# Mutating a nanobody against a Cytophagales response regulator

The target was a response regulator from Cytophagales, or possibly one domain of it: MPSSNRLLNSPSLQRKISVFIVDDDEDDRQFIHRAFQNVGAKHQIVQFEDGEQLMESLIGRSDSAEKIARCALIILDVNMHRMSGIEVLNAIKSNDLLKHIPTVMLSTSIEEDLVQTAYQMGANGYLQKPNLMDDYNHLVISMQACFLEVPSVRWSTLV

The starting nanobody, numbered sequentially along its chain: EVQLVESGGGLVQAGGSLRLSCAASGFRARFGHIYWYRQAPGKEREWVAAIKVGGKTEYADSVKGRFTISRDNSKNTVYLQMNSLKPEDTAVYYCNVERYSSNGKKYDYWGQGTQVTVSS

Predicted structure:
Amino acid sequence: MPSSNRLLNSPSLQRKISVFIVDDDEDDRQFIHRAFQNVGAKHQIVQFEDGEQLMESLIGRSDSAEKIARCALIILDVNMHRMSGIEVLNAIKSNDLLKHIPTVMLSTSIEEDLVQTAYQMGANGYLQKPNLMDDYNHLVISMQACFLEVPSVRWSTLV
Amino acid sequence: EVQLVESGGGLVQAGGSLRLSCAASGFRARFGHIYWYRQAPGKEREWVAAIKVGGKTEYADSVKGRFTISRDNSKNTVYLQMNSLKPEDTAVYYCNVERYSSNGKKYDYWGQGTQVTVSS
């Protein structure tokens, strides 16, 4: 395994690391954002109201390369208008510049066929939305451990 | 609702050029994978070219170097520039997009097609 943790723990790298929350439900975005605050996360939390807003930010803008380099995690709701979360997932994982960003799907329900489809498309996680704030805090702690305390370098290419 | 409308077909002499348009509505073409296919009489529909999210382009070997796919995001339109046309390019040309529902199902949307006829 590479020692890339030490490189990504440099002050300049950690200072600007971001997490993207993509969900068309304002309450859900706020619960997740508050959960990051509650657990003392240092990452910049950026909210998007839909998949088109996210993709517009990541593709073809003068600052897209910087945003991509700083984004350590995309938390992506499955049920969204205009572009479904599955469609956004496909767009991210089919793009050579974006596919390395860890992408975790959130859904109000767990359906076996949909979970299988999301993982086949390259999702890095698939989690059920909690009902309670304390459960959101635990969810975020888990995501930090899995994705945010480890570099966004493609681990699959090393094993 | 998702719609694709092709235009720009017609009759052209061998060696000539045409530009096909695929006007999209109901989704942002910039954020989809858009394909051109063609179907000659009595033959199966065959893939011709693709433009992917992020702008990557791909071509069938039979058209590589002669055809160019592009996208104008301000018009939500995908183009197929066809140069050095040959009689074997004669076909109905279709554009296609693959969409994914929140239930994970893939849906293909097709335009009505536009006829290209290359005379010798």

Nothing was measured in a lab, so every structure and effect described here is a computed prediction.

## Step 1: Gly54Arg and Ser101Asp

The binder's Gly54, in CDR2, grazed target Ile59 and Asn95, while Ser101, in CDR3, grazed target Ser84 and Ile86. Together, the mutations yielded a far looser predicted binder, with no reliable pose. Putting charges beside these hydrophobic isoleucines may have been costly.

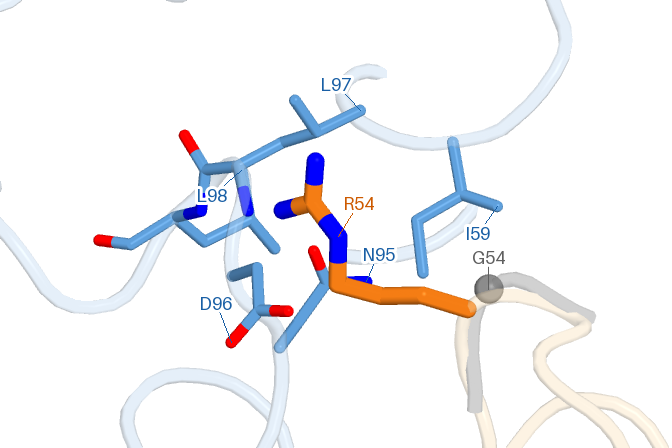
Gly54Arg overlaid on the parent's pose near target Ile59 and Asn95, with the old residue gray, the new one orange and the target blue. These views use one predicted model apiece and draw its polar contacts as dashes; the discussion ignores those that don't recur across predictions.

## Step 2: Phe31Met and Arg99Asp

The binder's Phe31, in CDR1, rested against target Glu52, Met55, Glu56, Ile59 and Met83. Arg99, in CDR3, formed a salt bridge with target Glu87 and a hydrogen bond to the Arg82 backbone. Predicted binding dropped sharply, and the complex could not be placed with confidence. Aspartate would probably repel Glu87, though losing the ring at 31 may also have mattered.

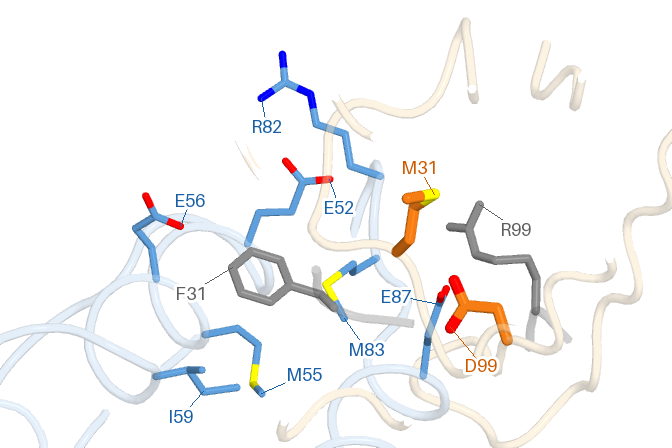
Phe31Met and Arg99Asp overlaid on the parent's pose, with target Met55, Met83 and Glu87.

## Step 3: Gly54Phe, Ser101Gly and Asn103Ser

Binder Gly54 and Ser101 still made only their glancing contacts, and Asn103 brushed target Leu114. This variant was expected to show stronger binding and became the parent sequence.

Phe54 settled against target Met55, Ile59, Asn95 and Leu98, while the CDR3 contacts stayed light. Covering that largely hydrophobic patch was the likeliest benefit, although no mutation was tested alone.

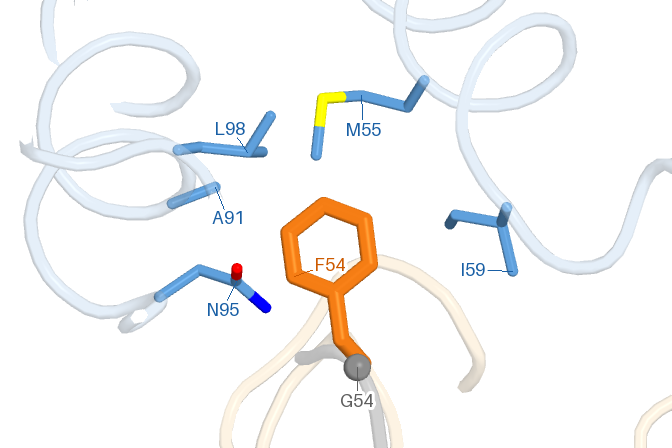
Gly54Phe with target Met55, Ile59, Asn95 and Leu98.

## Step 4: Arg30Lys, Phe31Asn and Ser102Asn

In the new parent, binder Arg30 only skimmed target Ile59, and Phe31 lay against target Glu52, Met55, Glu56 and Met83. Ser102 hydrogen-bonded to target Asn79 and the Val78 backbone. The model suggested this variant should bind less tightly than the parent.

Lys30 gained salt bridges to target Glu52 and Glu56, but Asn31 kept only its Met83 contact. Asn102 traded serine's hydrogen bonds for one to the target's Met80 backbone, and binder Arg28 ended up near the like-charged target Arg82. These costs apparently outweighed the new salt bridges.

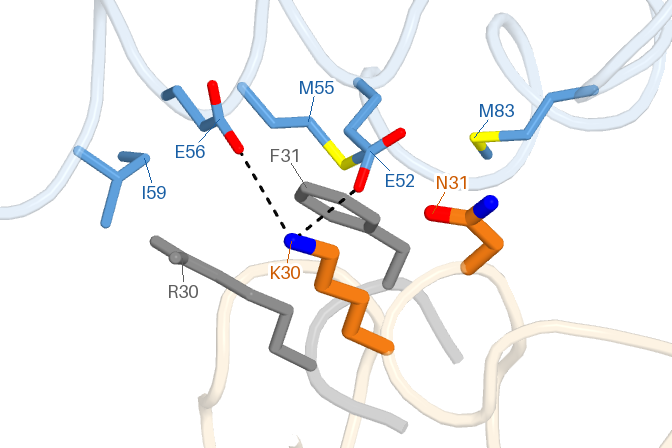
Phe31Asn and Arg30Lys with target Glu52, Met55, Glu56 and Met83.

## Step 5: Arg28Thr and Gly32Val

The binder's Arg28 formed salt bridges with target Glu52 and Glu56, while Gly32 had no consistent contact. The pair yielded a tighter predicted binder and was carried into the parent sequence.

Thr28 hydrogen-bonded to target Glu52, Val32 grazed target Glu87, and binder Arg30 now paired with Glu56. The contacts did not clearly explain the gain, though replacing a flexible glycine may have steadied CDR1.

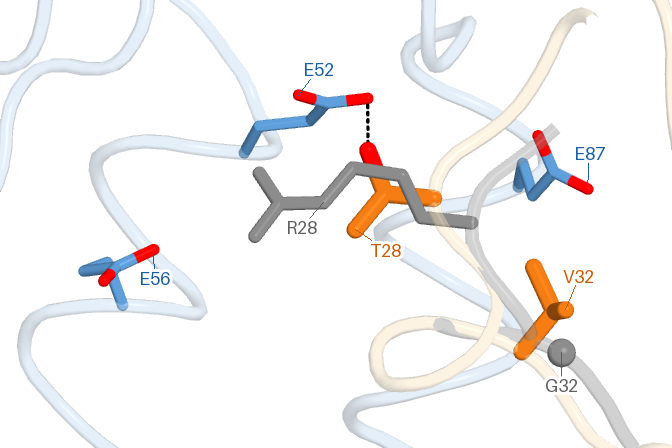
Arg28Thr and Gly32Val with target Glu52, Glu56 and Glu87.

## Step 6: Val53Leu, Gly101Ala and Ser102Gly

Binder Val53 lightly touched target Met55 and Ile59, Gly101 skimmed target Ser84 and Ile86, and Ser102 bonded to target Val78 and Asn79. Given these mutations, modelled binding fell.

Leu53 reached target Ala91 and Ala101 added nothing, while Gly102 lost serine's hydrogen bonds, a plausible cause. Binder Tyr100 gained a backbone bond to target Glu87 but left Asn90, and binder His33 lost its bond to target Ser94.

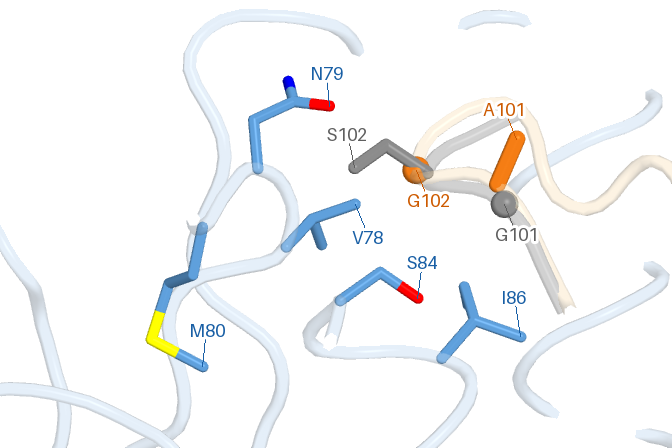
Ser102Gly and Gly101Ala with target Val78, Asn79, Ser84 and Ile86.

## Step 7: Phe54Leu, Ser102Lys and Gly104Ser

The binder's Phe54 covered target Met55, Leu58, Ile59, Asn95 and Leu98. Ser102 held target Val78 and Asn79, and Gly104 brushed target Ile86, Leu114 and Thr117. Much weaker binding than the parent's was expected, and no dependable pose emerged. Leucine may have covered less of the patch, and lysine was probably too long to reproduce serine's bonds.

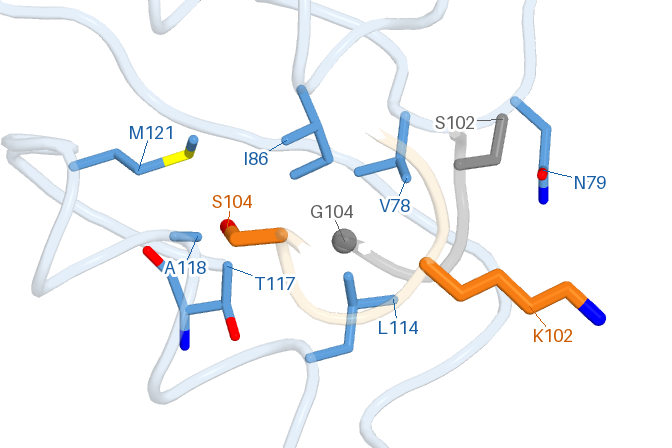
Ser102Lys and Gly104Ser overlaid on the parent's pose, with target Val78, Asn79, Ile86 and Leu114.

## Step 8: Val32His, Arg99Gln and Ser102Val

Binder Val32 grazed target Glu87, Arg99 bonded to target Glu87 and Arg82, and Ser102 to target Val78 and Asn79. By prediction, this variant should bind far less tightly than the parent.

His32 gained a hydrogen bond to Glu87, but neutral Gln99 lost both the salt bridge and the backbone bond. Val102, lacking a hydroxyl, made only faint contacts. The new bond seemingly could not replace those polar anchors.

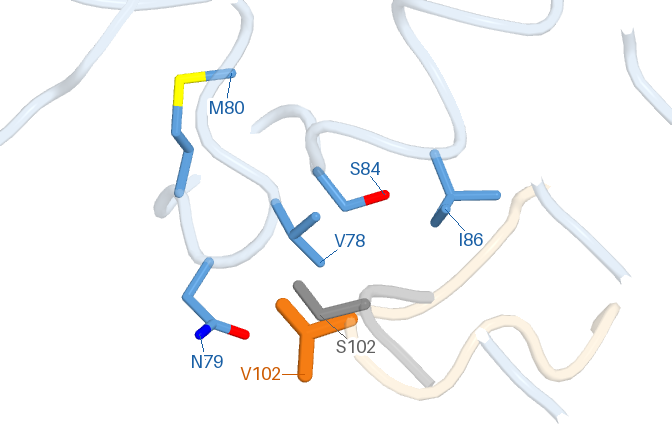
Ser102Val with target Val78, Asn79 and Met80.

## Step 9: Tyr100Leu, Ser102Phe and Gly104His

The binder's Tyr100 lay against target Ile86, Glu87, Asn90 and Met121, with its backbone bonded to Ser84. Ser102 held target Val78 and Asn79, and Gly104 sat lightly by target Leu114. The mutations yielded a much looser computed binder with an uncertain pose. Removing a well-seated ring while adding bulk at two small positions may have disrupted the fit of CDR3.

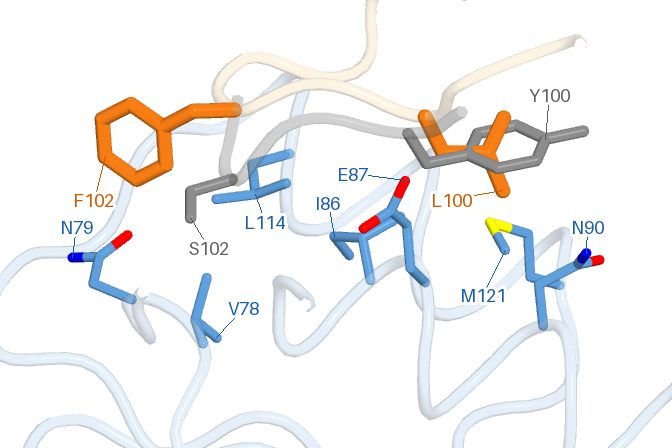
Tyr100Leu and Ser102Phe with target Asn79, Ile86, Asn90 and Met121.

## Step 10: Phe54Lys, Gly101Leu and Ser102Ala

Binder Phe54 occupied the target patch around Ile59 and Leu98, Gly101 skimmed target Ser84 and Ile86, and Ser102 bonded to target Val78 and Asn79. Predicted binding fell steeply.

Lys54 merely grazed Asn95, and Leu101 gained nothing from its size. Ala102 still rested on Val78 and Asn79, but without hydrogen bonds, and binder His33 lost its bond to target Ser94. The uncovered hydrophobic patch and the missing hydroxyl were both likely contributors.

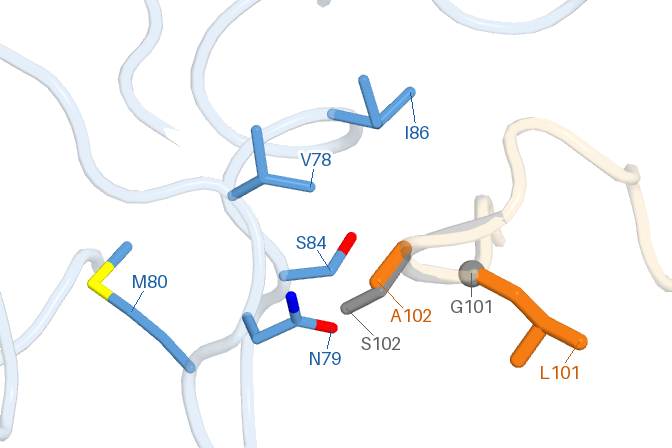
Ser102Ala and Gly101Leu with target Val78, Asn79, Ser84 and Ile86.

## Step 11: Arg30Glu, Phe54Leu and Gly101Ser

The binder's Arg30 formed a salt bridge with target Glu56, Phe54 covered the target's Ile59 patch, and Gly101 brushed target Ser84 and Ile86. The variant was expected to show far weaker binding, and its placement was unreliable. Glu30 would presumably repel Glu56, and the ring at 54 was again missing.

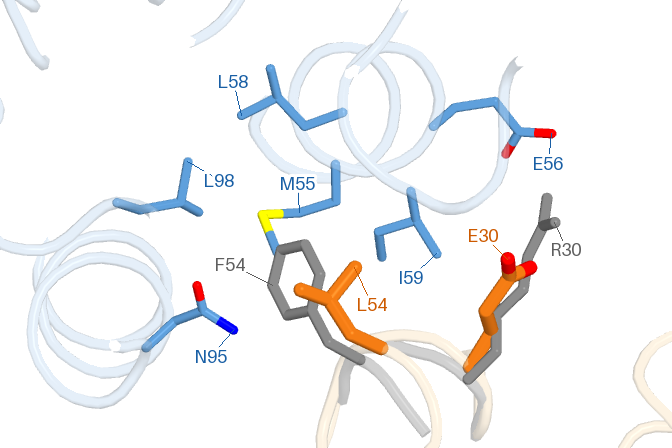
Phe54Leu and Arg30Glu overlaid on the parent's pose, with target Glu56, Ile59 and Leu98.

## Step 12: Arg30Ile, Gly101Ser and Ser102Tyr

Binder Arg30 paired with target Glu56, Gly101 grazed target Ser84 and Ile86, and Ser102 bonded to target Val78 and Asn79. The model indicated that this variant should bind much less tightly, and gave no convincing pose. Isoleucine could not form a salt bridge, and tyrosine's hydroxyl probably sat too far out to substitute for serine's.

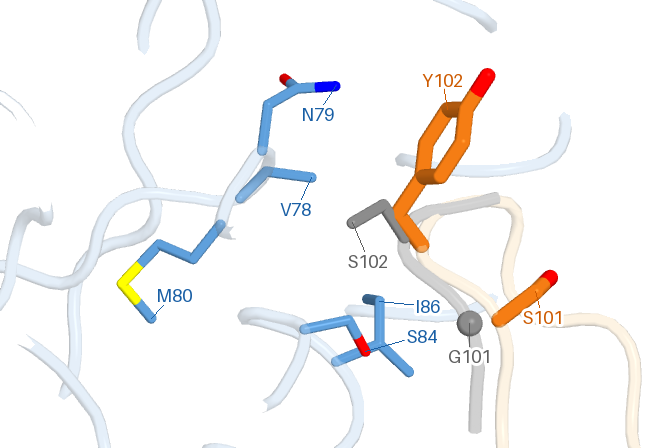
Ser102Tyr and Gly101Ser with target Val78, Asn79, Ser84 and Ile86.

## Step 13: Phe31Leu, Val32Pro and Phe54Tyr

The binder's Phe31 and Phe54 both leaned on target Met55 and Ile59, among other residues, while Val32 skimmed target Glu87. These mutations yielded a far looser predicted binder with no trustworthy pose. Leucine may have underfilled its site, proline may have bent CDR1, or tyrosine's hydroxyl may have suited the hydrophobic patch poorly.

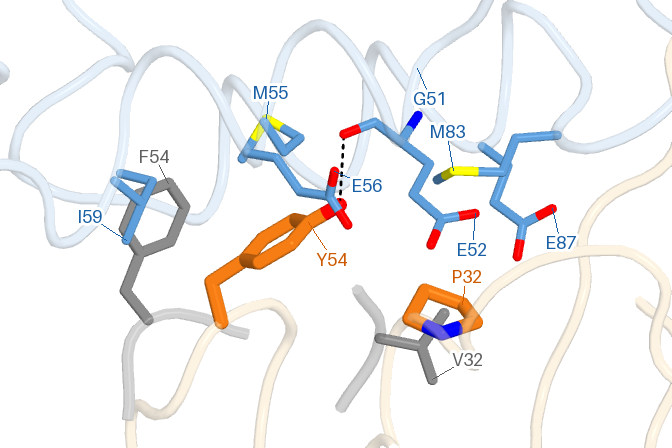
Phe54Tyr and Val32Pro with target Met55, Ile59 and Glu87.

## Step 14: His33Pro, Val53Ile and Glu98Gln

Binder His33 hydrogen-bonded to target Ser94, Val53 brushed target Met55 and Ile59, and Glu98 grazed target Glu87. Predicted binding rose, and all three mutations entered the parent sequence.

Pro33 made no lasting contact, but Ile53 nestled against target Ile59 and Asn95, and binder Phe54 exchanged target Met55 for Leu97. Gln98 still grazed Glu87, now without a like charge. Fuller packing and reduced repulsion could each have helped.

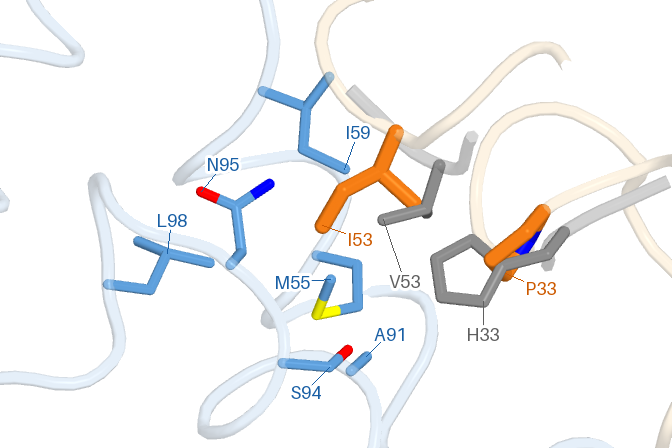
Val53Ile and His33Pro with target Ile59, Ser94 and Asn95.

## Step 15: Phe31Trp, Phe54Ile and Tyr100Leu

Binder Phe31 spanned the target surface around Met55 and Met83, and Phe54 covered target Leu58, Ile59, Asn95, Leu97 and Leu98. Tyr100 lay on target Ile86, Glu87, Asn90 and Met121. The variant was expected to show weaker binding than the parent.

Trp31 kept phenylalanine's contacts, but Ile54 only grazed Asn95. Leu100 retained its backbone bonds yet no longer reached Met121, and binder Arg30 lost its salt bridge. The smaller side chains at 54 and 100 probably left too much hydrophobic surface uncovered.

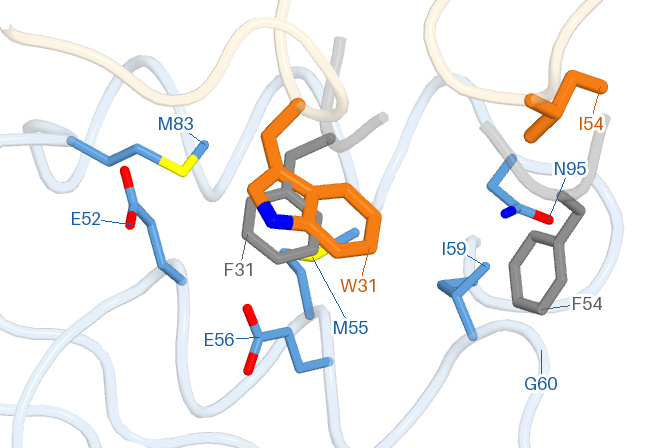
Phe31Trp and Phe54Ile with target Met55, Ile59, Met83 and Asn95.

## Step 16: Tyr100Arg, Ser103Ala and Gly104Arg

The binder's Tyr100 stretched from target Ile86 to Met121, while Ser103 and Gly104 brushed target Leu114. By prediction, this variant should bind far less tightly than the parent, and its pose was unresolved. Long, charged arginines were probably a poor match for these hydrophobic neighbours.

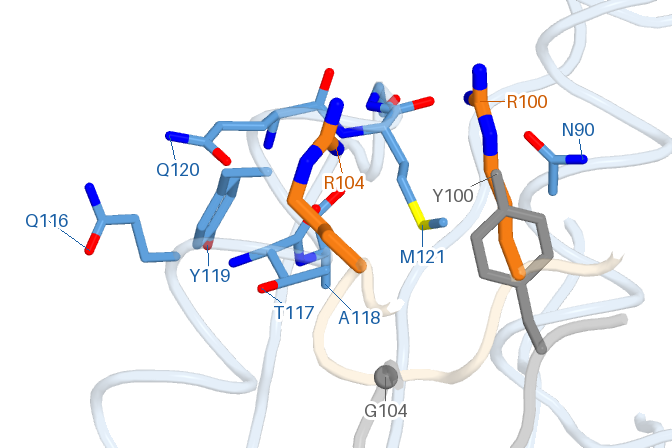
Tyr100Arg and Gly104Arg overlaid on the parent's pose, with target Asn90, Thr117 and Met121.

## The resulting nanobody

The best design came from step 14 and carried Arg28Thr, Gly32Val, His33Pro, Val53Ile, Gly54Phe, Glu98Gln, Ser101Gly and Asn103Ser. It was predicted to bind far better than the start, although confidence in its interface was only moderate.

Its sequence: EVQLVESGGGLVQAGGSLRLSCAASGFTARFVPIYWYRQAPGKEREWVAAIKIFGKTEYADSVKGRFTISRDNSKNTVYLQMNSLKPEDTAVYYCNVQRYGSSGKKYDYWGQGTQVTVSS

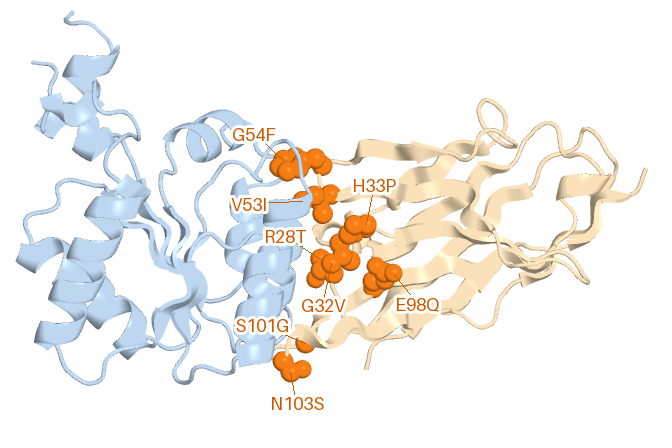
The final complex, with the target pale blue, the binder pale orange and the side chains that differ from the start as orange spheres.

## What this target wants

The predictions favored aromatic rings on the target's hydrophobic surfaces: binder Phe31 on Met55, Ile59 and Met83, Phe54 on the patch from Leu58 and Ile59 to Leu97 and Leu98, and Tyr100 between Ile86 and Met121. Hydrophobic Ile53 and Val32 added packing against target Ile59 and Glu87, respectively.

Around these, the models favored specific polar partners: binder Arg99 for target Glu87, Arg30 for Glu56, Thr28 for Glu52, and the small hydroxyl side chain of Ser102 for Val78 and Asn79. Every variant that replaced Ser102 was predicted to bind worse.

They disfavored acidic residues at binder positions 30 and 99, smaller or charged replacements for the rings, and bulk at 101 and 104, where the best design had glycines. Since mutations always came in groups, each of these preferences remains an inference.